# Substitutions in an antibody Fv against a DUF971 protein

The target was a DUF971 domain-containing protein from Chitinibacteraceae, and the sequence used may represent a single domain of it.

Target sequence: MNPVQLELTPKVLRVSWADLRAEFSFPQLRAECRCTECQAAWLQGEKPDIQPGLVVRDITLIGYYAIQLHFSDGHERGIFPWDYLYKLAINH

Starting antibody Fv: VH: QVQLQESGPGLVKPSETLSLTCSISGVSRRLYYDSWIRQSPGKGLEWIGYIYSNGRTNYNPSLKSRLTISVDTSKNQFSLKITSVTAADTAVYYCASVILGEGLFGFYWGQGTPVTVSS VL: EIVLTQSPATLSVSPGGRASLSCRASQSIDFLLSWYQQKPGQAPRLVIYGVSYRFTDISPRFSGSRSGTDFNLTISRMQSGDFAVYFCQQEVGGTATFGQGTKLEIK

The two are predicted to dock like this:
Amino acid sequence: MNPVQLELTPKVLRVSWADLRAEFSFPQLRAECRCTECQAAWLQGEKPDIQPGLVVRDITLIGYYAIQLHFSDGHERGIFPWDYLYKLAINH
Amino acid sequence: QVQLQESGPGLVKPSETLSLTCSISGVSRRLYYDSWIRQSPGKGLEWIGYIYSNGRTNYNPSLKSRLTISVDTSKNQFSLKITSVTAADTAVYYCASVILGEGLFGFYWGQGTPVTVSS
Amino acid sequence: EIVLTQSPATLSVSPGGRASLSCRASQSIDFLLSWYQQKPGQAPRLVIYGVSYRFTDISPRFSGSRSGTDFNLTISRMQSGDFAVYFCQQEVGGTATFGQGTKLEIK
Repeated sequence: MNPVQLELTPKVLRVSWADLRAEFSFPQLRAECRCTECQAAWLQGEKPDIQPGLVVRDITLIGYYAIQLHFSDGHERGIFPWDYLYKLAINH
Repeated sequence: QVQLQESGPGLVKPSETLSLTCSISGVSRRLYYDSWIRQSPGKGLEWIGYIYSNGRTNYNPSLKSRLTISVDTSKNQFSLKITSVTAADTAVYYCASVILGEGLFGFYWGQGTPVTVSS
Repeated sequence: EIVLTQSPATLSVSPGGRASLSCRASQSIDFLLSWYQQKPGQAPRLVIYGVSYRFTDISPRFSGSRSGTDFNLTISRMQSGDFAVYFCQQEVGGTATFGQGTKLEIK
């Protein structure tokens, strides 16, 4: 399900769908990254080393399917499908 | 209502530069992903390249040496240039955009503009 | 380069029937597979994105699926407006390629 609005603030990413609005903290988004590197770490029982003051510096669209988040720790491989973000929002 | 419209010369001489503009109306864009696609008679669709709202470009490797895509944010336009054209560049050219604006997220195409490369 | 091979080149289906269109990728493309419909004289129209998500206002008669690098578009209860050319597209690694198309015509 694709959103109708997206807002990047200094502290959160706000995503609005027709039926739901959600805010995601940047540490939460970093922890929920499912790129290959993060999945490998998770399988080994490791959590990402989330730095104090972590932010999302940039967002790029991946077609109509997803966004790519560019974190201030240099992690840029985080592709977040809109459906994945929606599922995170309803499981909050 | 969001509209995309291609504009530019329909006839280009061999060895010259093909230049097209896509004008976008009906939206104030925050994030976007602007594409050029072409289709020649009897062939399938061929992507040419795209440019993201942050200015990064991705070009079809077979066209990259002749290709420039750019955005004019003040005019809400993006453009295509292909240098040194040949008959192989004859096609219908489409602009398309994935746009996230205020209260709007969509994927929009222009109607297409035919370009013929001929002496 | 990622090649998308569509089959068959032409598929004939009776109105009310069921069509199944195939697209095979030469290597893994994850979930970055879309299907487009194109009618004569018109721009392509997005039908399915992310393998299986229907674009805005697309009938639930359209569905997409994946098995490894094999992708399918299925159209049930074919209507007159469904007869068109269909293209698959991938966007892995910032490049995009299209399949060569499958023409879906009235049997």

The site comprised the target's N-terminal segment, the strand and loop from Asp58 to Tyr65, and a helix bearing Trp82 and Asp83. Binder residues are marked HC (heavy chain) or LC (light chain), and unmarked residues belong to the target. Numbering is sequential along each chain rather than by an antibody scheme. All structures and effects on binding were computed, not measured.

## Round 1: HC L100F

Bearing the HC L100F substitution, the binder was predicted to bind less strongly. In CDR-H3, HC Leu100 had rested against Leu6, whereas phenylalanine also reached Pro3, Gln5, Leu61 and Trp82. However, HC Gly103 lost its backbone hydrogen bond to Val4, and HC Phe105 lost contact with Leu61. These losses may have outweighed the added packing, and the starting design remained the running best.

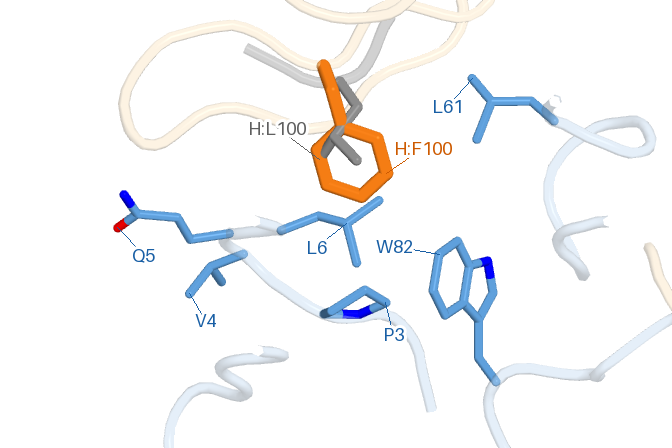
HC L100F is shown with the old side chain in gray, the new one in orange, and target residues including Pro3, Leu6 and Trp82 in blue. Only one of the repeated predictions is pictured each time, with dashes for its possible hydrogen bonds; a bond that most other predictions lack is treated as absent in the text.

## Round 2: LC F31Y

Per the model, LC F31Y probably left recognition of the target intact. Either ring at this CDR-L1 position lay against Tyr65, and the added hydroxyl found no partner on the target. The substitution was not kept.

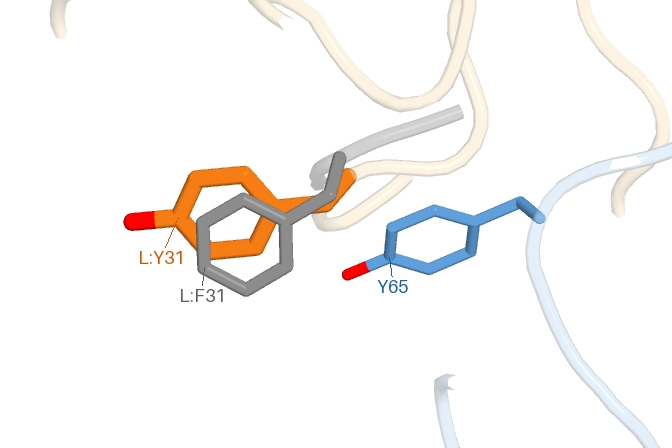
LC F31Y is shown beside target Tyr65.

## Round 3: HC L31P

In the calculations, HC L31P appeared to compromise binding severely. HC Leu31 in CDR-H1 had made hydrophobic contact with Ile59 and Leu61, but the variant could not be placed reliably and was discarded. Proline has little reach and restricts the backbone, so it may have both removed packing and distorted the loop.

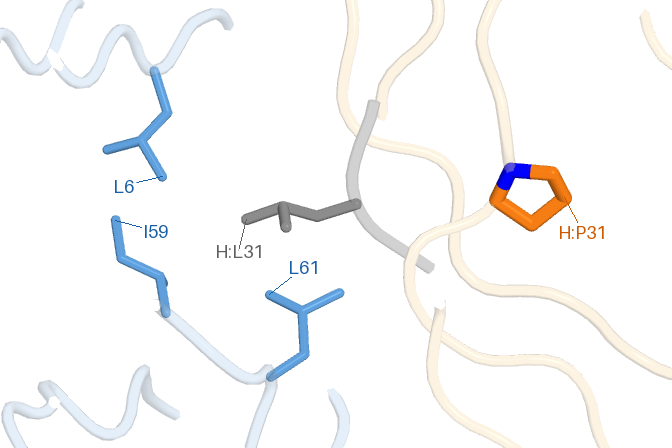
HC L31P is overlaid on the earlier pose, near target Leu6, Ile59 and Leu61.

## Round 4: HC F105L

HC F105L was predicted to render the binder less potent at binding than the running best. HC Phe105 in CDR-H3 had touched Asn2, Pro3, Leu61, Tyr64 and Trp82, and leucine gave up Asn2 and Pro3. A new backbone hydrogen bond to Tyr64 and a salt bridge between HC Arg56 and Glu76 apparently could not replace the ring's broad surface. Phenylalanine stayed.

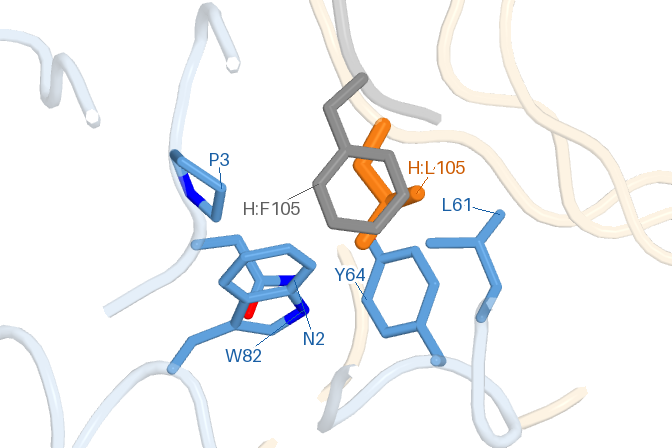
HC F105L is shown among target Asn2, Pro3, Leu61, Tyr64 and Trp82.

## Round 5: HC Y32A/LC Y49D

Bearing HC Y32A/LC Y49D, the binder was expected to bind far less strongly. HC Tyr32 had only grazed Leu61, while the framework residue LC Tyr49 had hydrogen-bonded to Asn2 and leaned on Tyr64 and Tyr65. No dependable complex emerged, and the pair was dropped. Placing a short, charged side chain against aromatic rings was plausibly costly, although neither substitution was tested alone.

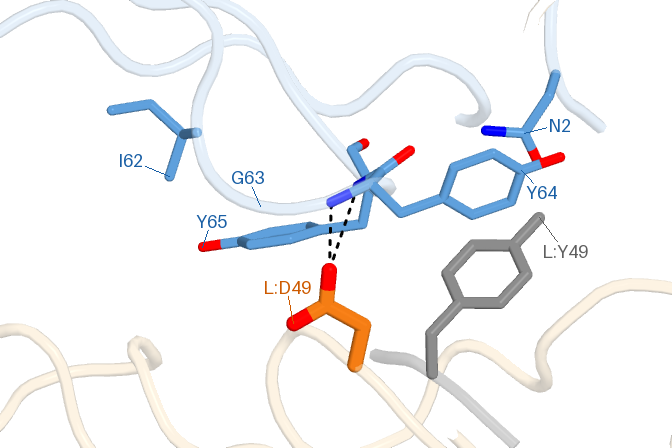
LC Y49D is shown near target Asn2, Tyr64 and Tyr65.

## Round 6: HC L100F/G103W

Per the model, HC L100F/G103W probably enhanced recognition. Where leucine had met only Leu6, HC Phe100 covered Pro3 through Leu6, Leu61 and Trp82. HC Gly103 had offered a backbone hydrogen bond to Val4; tryptophan instead spread across Val4, Gln5, Ser16 and Arg21 and hydrogen-bonded to Gln5.

Because HC L100F alone had been unfavorable, the tryptophan evidently made the difference, perhaps by covering strand surface that glycine could not reach. Whether it needed the phenylalanine was untested. Both substitutions entered the running best.

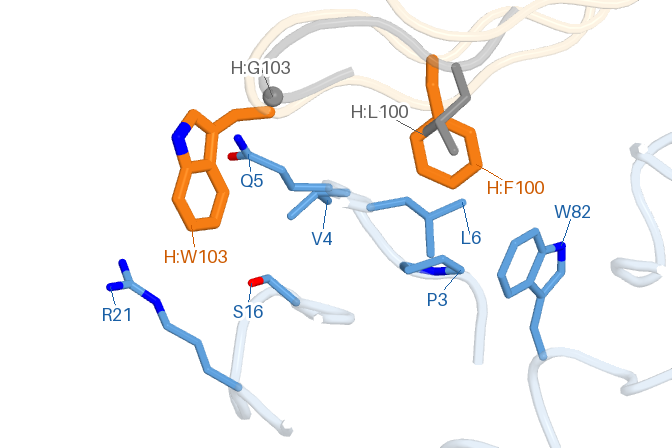
HC L100F/G103W is shown with target Pro3 through Leu6, Ser16, Arg21 and Trp82.

## Round 7: LC F31Y

Computed on the new running best, LC F31Y appeared to be neutral. Tyrosine again simply reproduced the contact of phenylalanine with Tyr65, and it was not adopted.

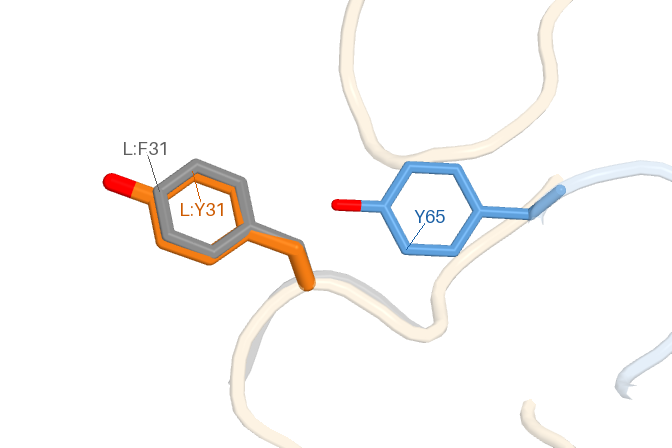
LC F31Y is shown next to target Tyr65.

## Round 8: HC F105Y

HC F105Y was predicted to leave the binder far less potent at binding. Tyrosine preserved the contacts with Asn2, Pro3, Tyr64 and Trp82 and added hydrogen bonds to Tyr64 and Trp82, while HC Leu31 lost its hold on Leu61. These contacts did not readily explain so large a decline. One possibility was that burying a hydroxyl cost more than the new bonds repaid. Phenylalanine was retained.

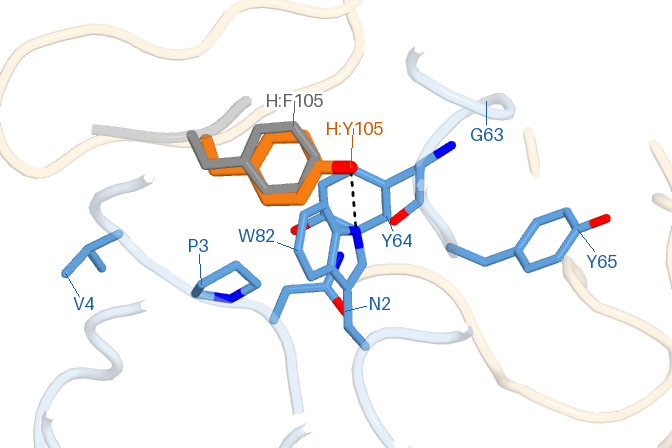
HC F105Y is shown among target Asn2, Pro3, Tyr64 and Trp82.

## Round 9: HC V98Y

With HC V98Y, the modelled binder bound much less strongly. HC Val98 in CDR-H3 had fitted against Leu61, Gly63 and Tyr64, whereas the tyrosine variant had no trustworthy placement. The space beside the target backbone may have been too tight for a ring, and valine stayed.

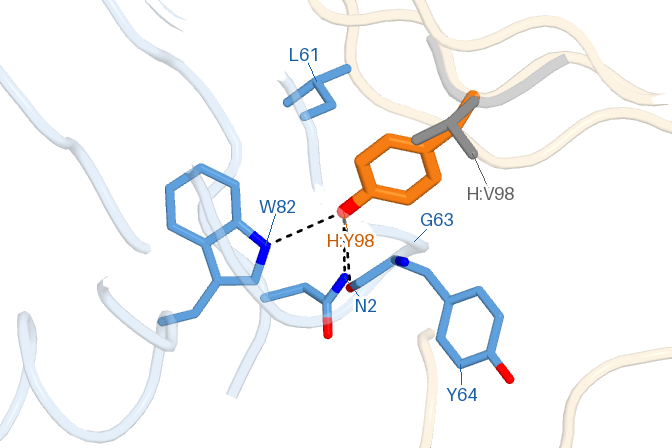
HC V98Y is shown near target Leu61, Gly63 and Tyr64.

## Round 10: HC Y32L/LC L32Y

Per the model, HC Y32L/LC L32Y probably impaired recognition greatly. HC Tyr32 had lain at the edge of Leu61, and LC Leu32 in CDR-L1 against Tyr65. The variant's binding geometry was uncertain, and the pair was rejected. Crowding near Tyr65 or lost support for CDR-H1 could have been responsible, but the two could not be separated.

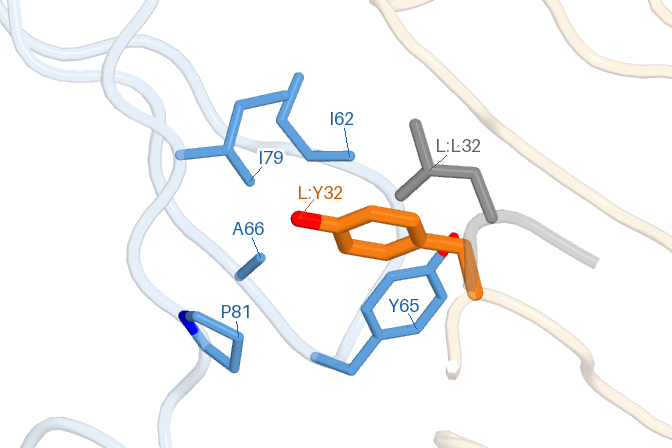
LC L32Y is shown with target Ile62, Tyr65, Ala66, Ile79 and Pro81.

## Round 11: LC T56H

LC T56H appeared to have little effect on computed binding. Threonine in CDR-L2 had scarcely reached Tyr64, whereas histidine hydrogen-bonded to it. Such a bond may gain little when it merely replaces one to water. The running best was unchanged.

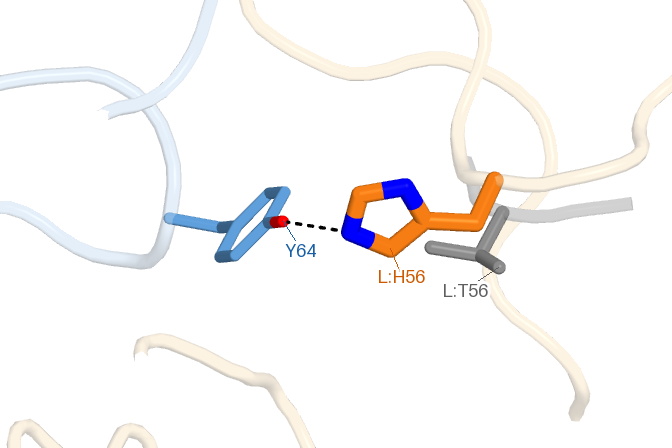
LC T56H is shown beside target Tyr64.

## Round 12: LC G50V

Relative to the running best, LC G50V was expected to make the binder much less potent at binding. LC Gly50 in CDR-L2 had brushed Tyr65, and valine pressed against it. The added contact did not account for the result, though a branched side chain might have strained the loop or crowded its neighbors. Glycine was kept.

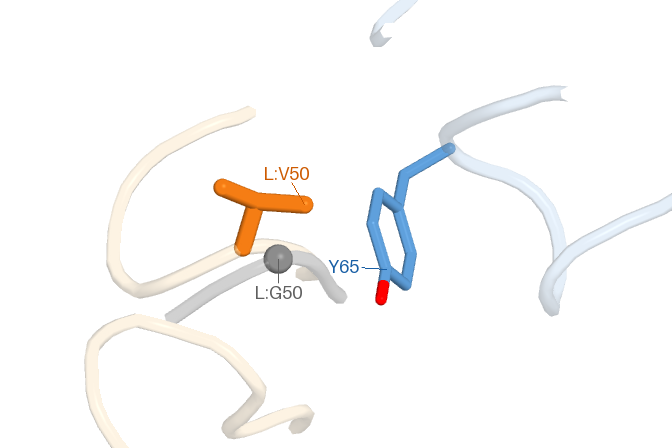
LC G50V is shown beside target Tyr65.

## Round 13: HC L31F

Bearing HC L31F, the binder was predicted to bind more strongly. In the running best, HC Leu31 had contacted only Leu61; phenylalanine instead bridged Leu6 and Ile59. Unlike proline, it offered a long hydrophobic side chain without constraining the backbone, which probably suited these nonpolar strand residues. It was carried forward.

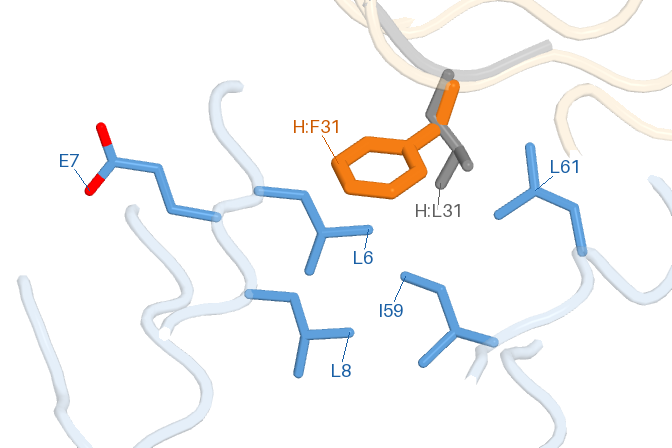
HC L31F is shown near target Leu6, Ile59 and Leu61.

## Round 14: HC Y33R

Per the model, HC Y33R probably improved recognition. HC Tyr33 in CDR-H1 had lain over Leu61 and Gly63, whereas arginine only skimmed Leu61, Ile62 and Gly63. LC Glu91 also lost a hydrogen bond to the Gly63 backbone. The contacts thus left the gain unexplained, but the substitution joined the running best.

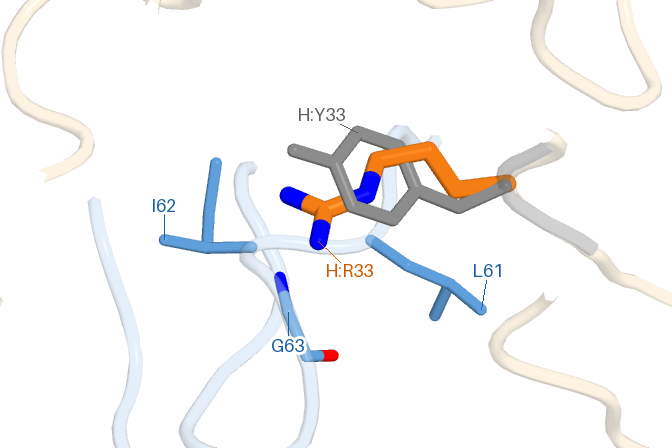
HC Y33R is shown with target Leu61, Ile62 and Gly63.

## Round 15: HC Y52P/G106L

In the calculations, HC Y52P/G106L appeared to weaken binding sharply. HC Tyr52 in CDR-H2 had rested on Thr60, and HC Gly106 in CDR-H3 had lightly touched Tyr64. The variant yielded no credible arrangement and was set aside. Either introducing proline or replacing glycine could have disturbed a loop.

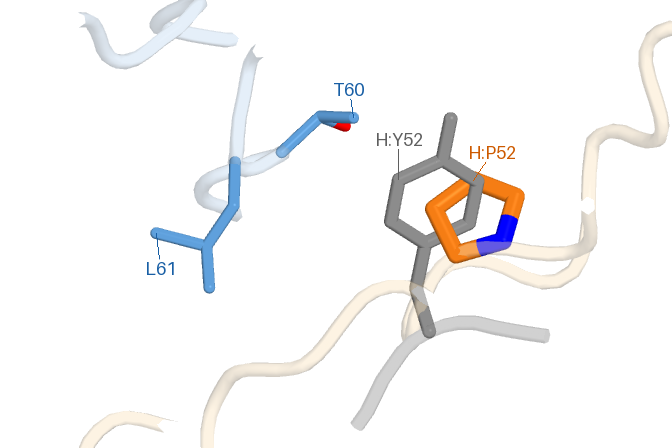
HC Y52P is shown near target Thr60 and Leu61.

## The resulting design

The best design overall carried HC L31F/Y33R/L100F/G103W with an unchanged LC. Its interface was modelled with confidence, and its predicted binding was far better than that of the starting Fv.

Final sequence: VH: QVQLQESGPGLVKPSETLSLTCSISGVSRRFYRDSWIRQSPGKGLEWIGYIYSNGRTNYNPSLKSRLTISVDTSKNQFSLKITSVTAADTAVYYCASVIFGEWLFGFYWGQGTPVTVSS VL: EIVLTQSPATLSVSPGGRASLSCRASQSIDFLLSWYQQKPGQAPRLVIYGVSYRFTDISPRFSGSRSGTDFNLTISRMQSGDFAVYFCQQEVGGTATFGQGTKLEIK

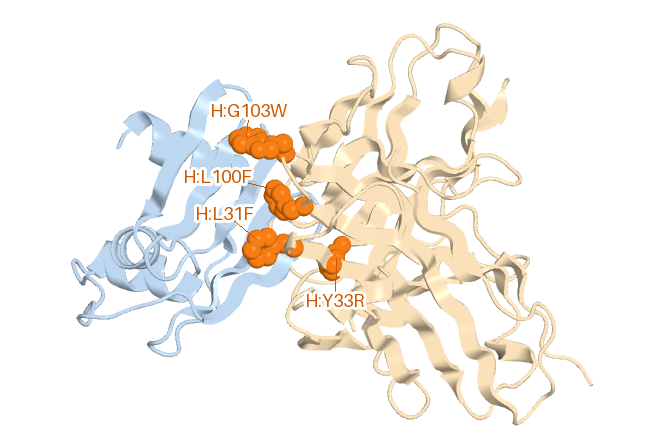
The final complex is shown with the target in pale blue, the binder in pale orange and the substituted side chains as orange spheres.

## What the target wanted from a binder

The predictions favored aromatic coverage of the target's N-terminal segment and adjoining surface: HC Phe31 on Leu6 and Ile59, and HC Trp103, accompanied by HC Phe100, around Val4 and Gln5. Near Tyr64, they preferred compact valine at HC 98, and phenylalanine over leucine or tyrosine at HC 105. Arginine was favored at HC 33 for unclear reasons.

Around Tyr65, the modelled interface rested on LC Leu32, LC Tyr49, LC Tyr53 and either phenylalanine or tyrosine at LC 31, with glycine preferred to valine at LC 50. The predictions argued against proline at HC 31 and against the paired substitutions involving HC Tyr32 or HC Tyr52. Extra contacts or hydrogen bonds were not in themselves enough to improve predicted binding.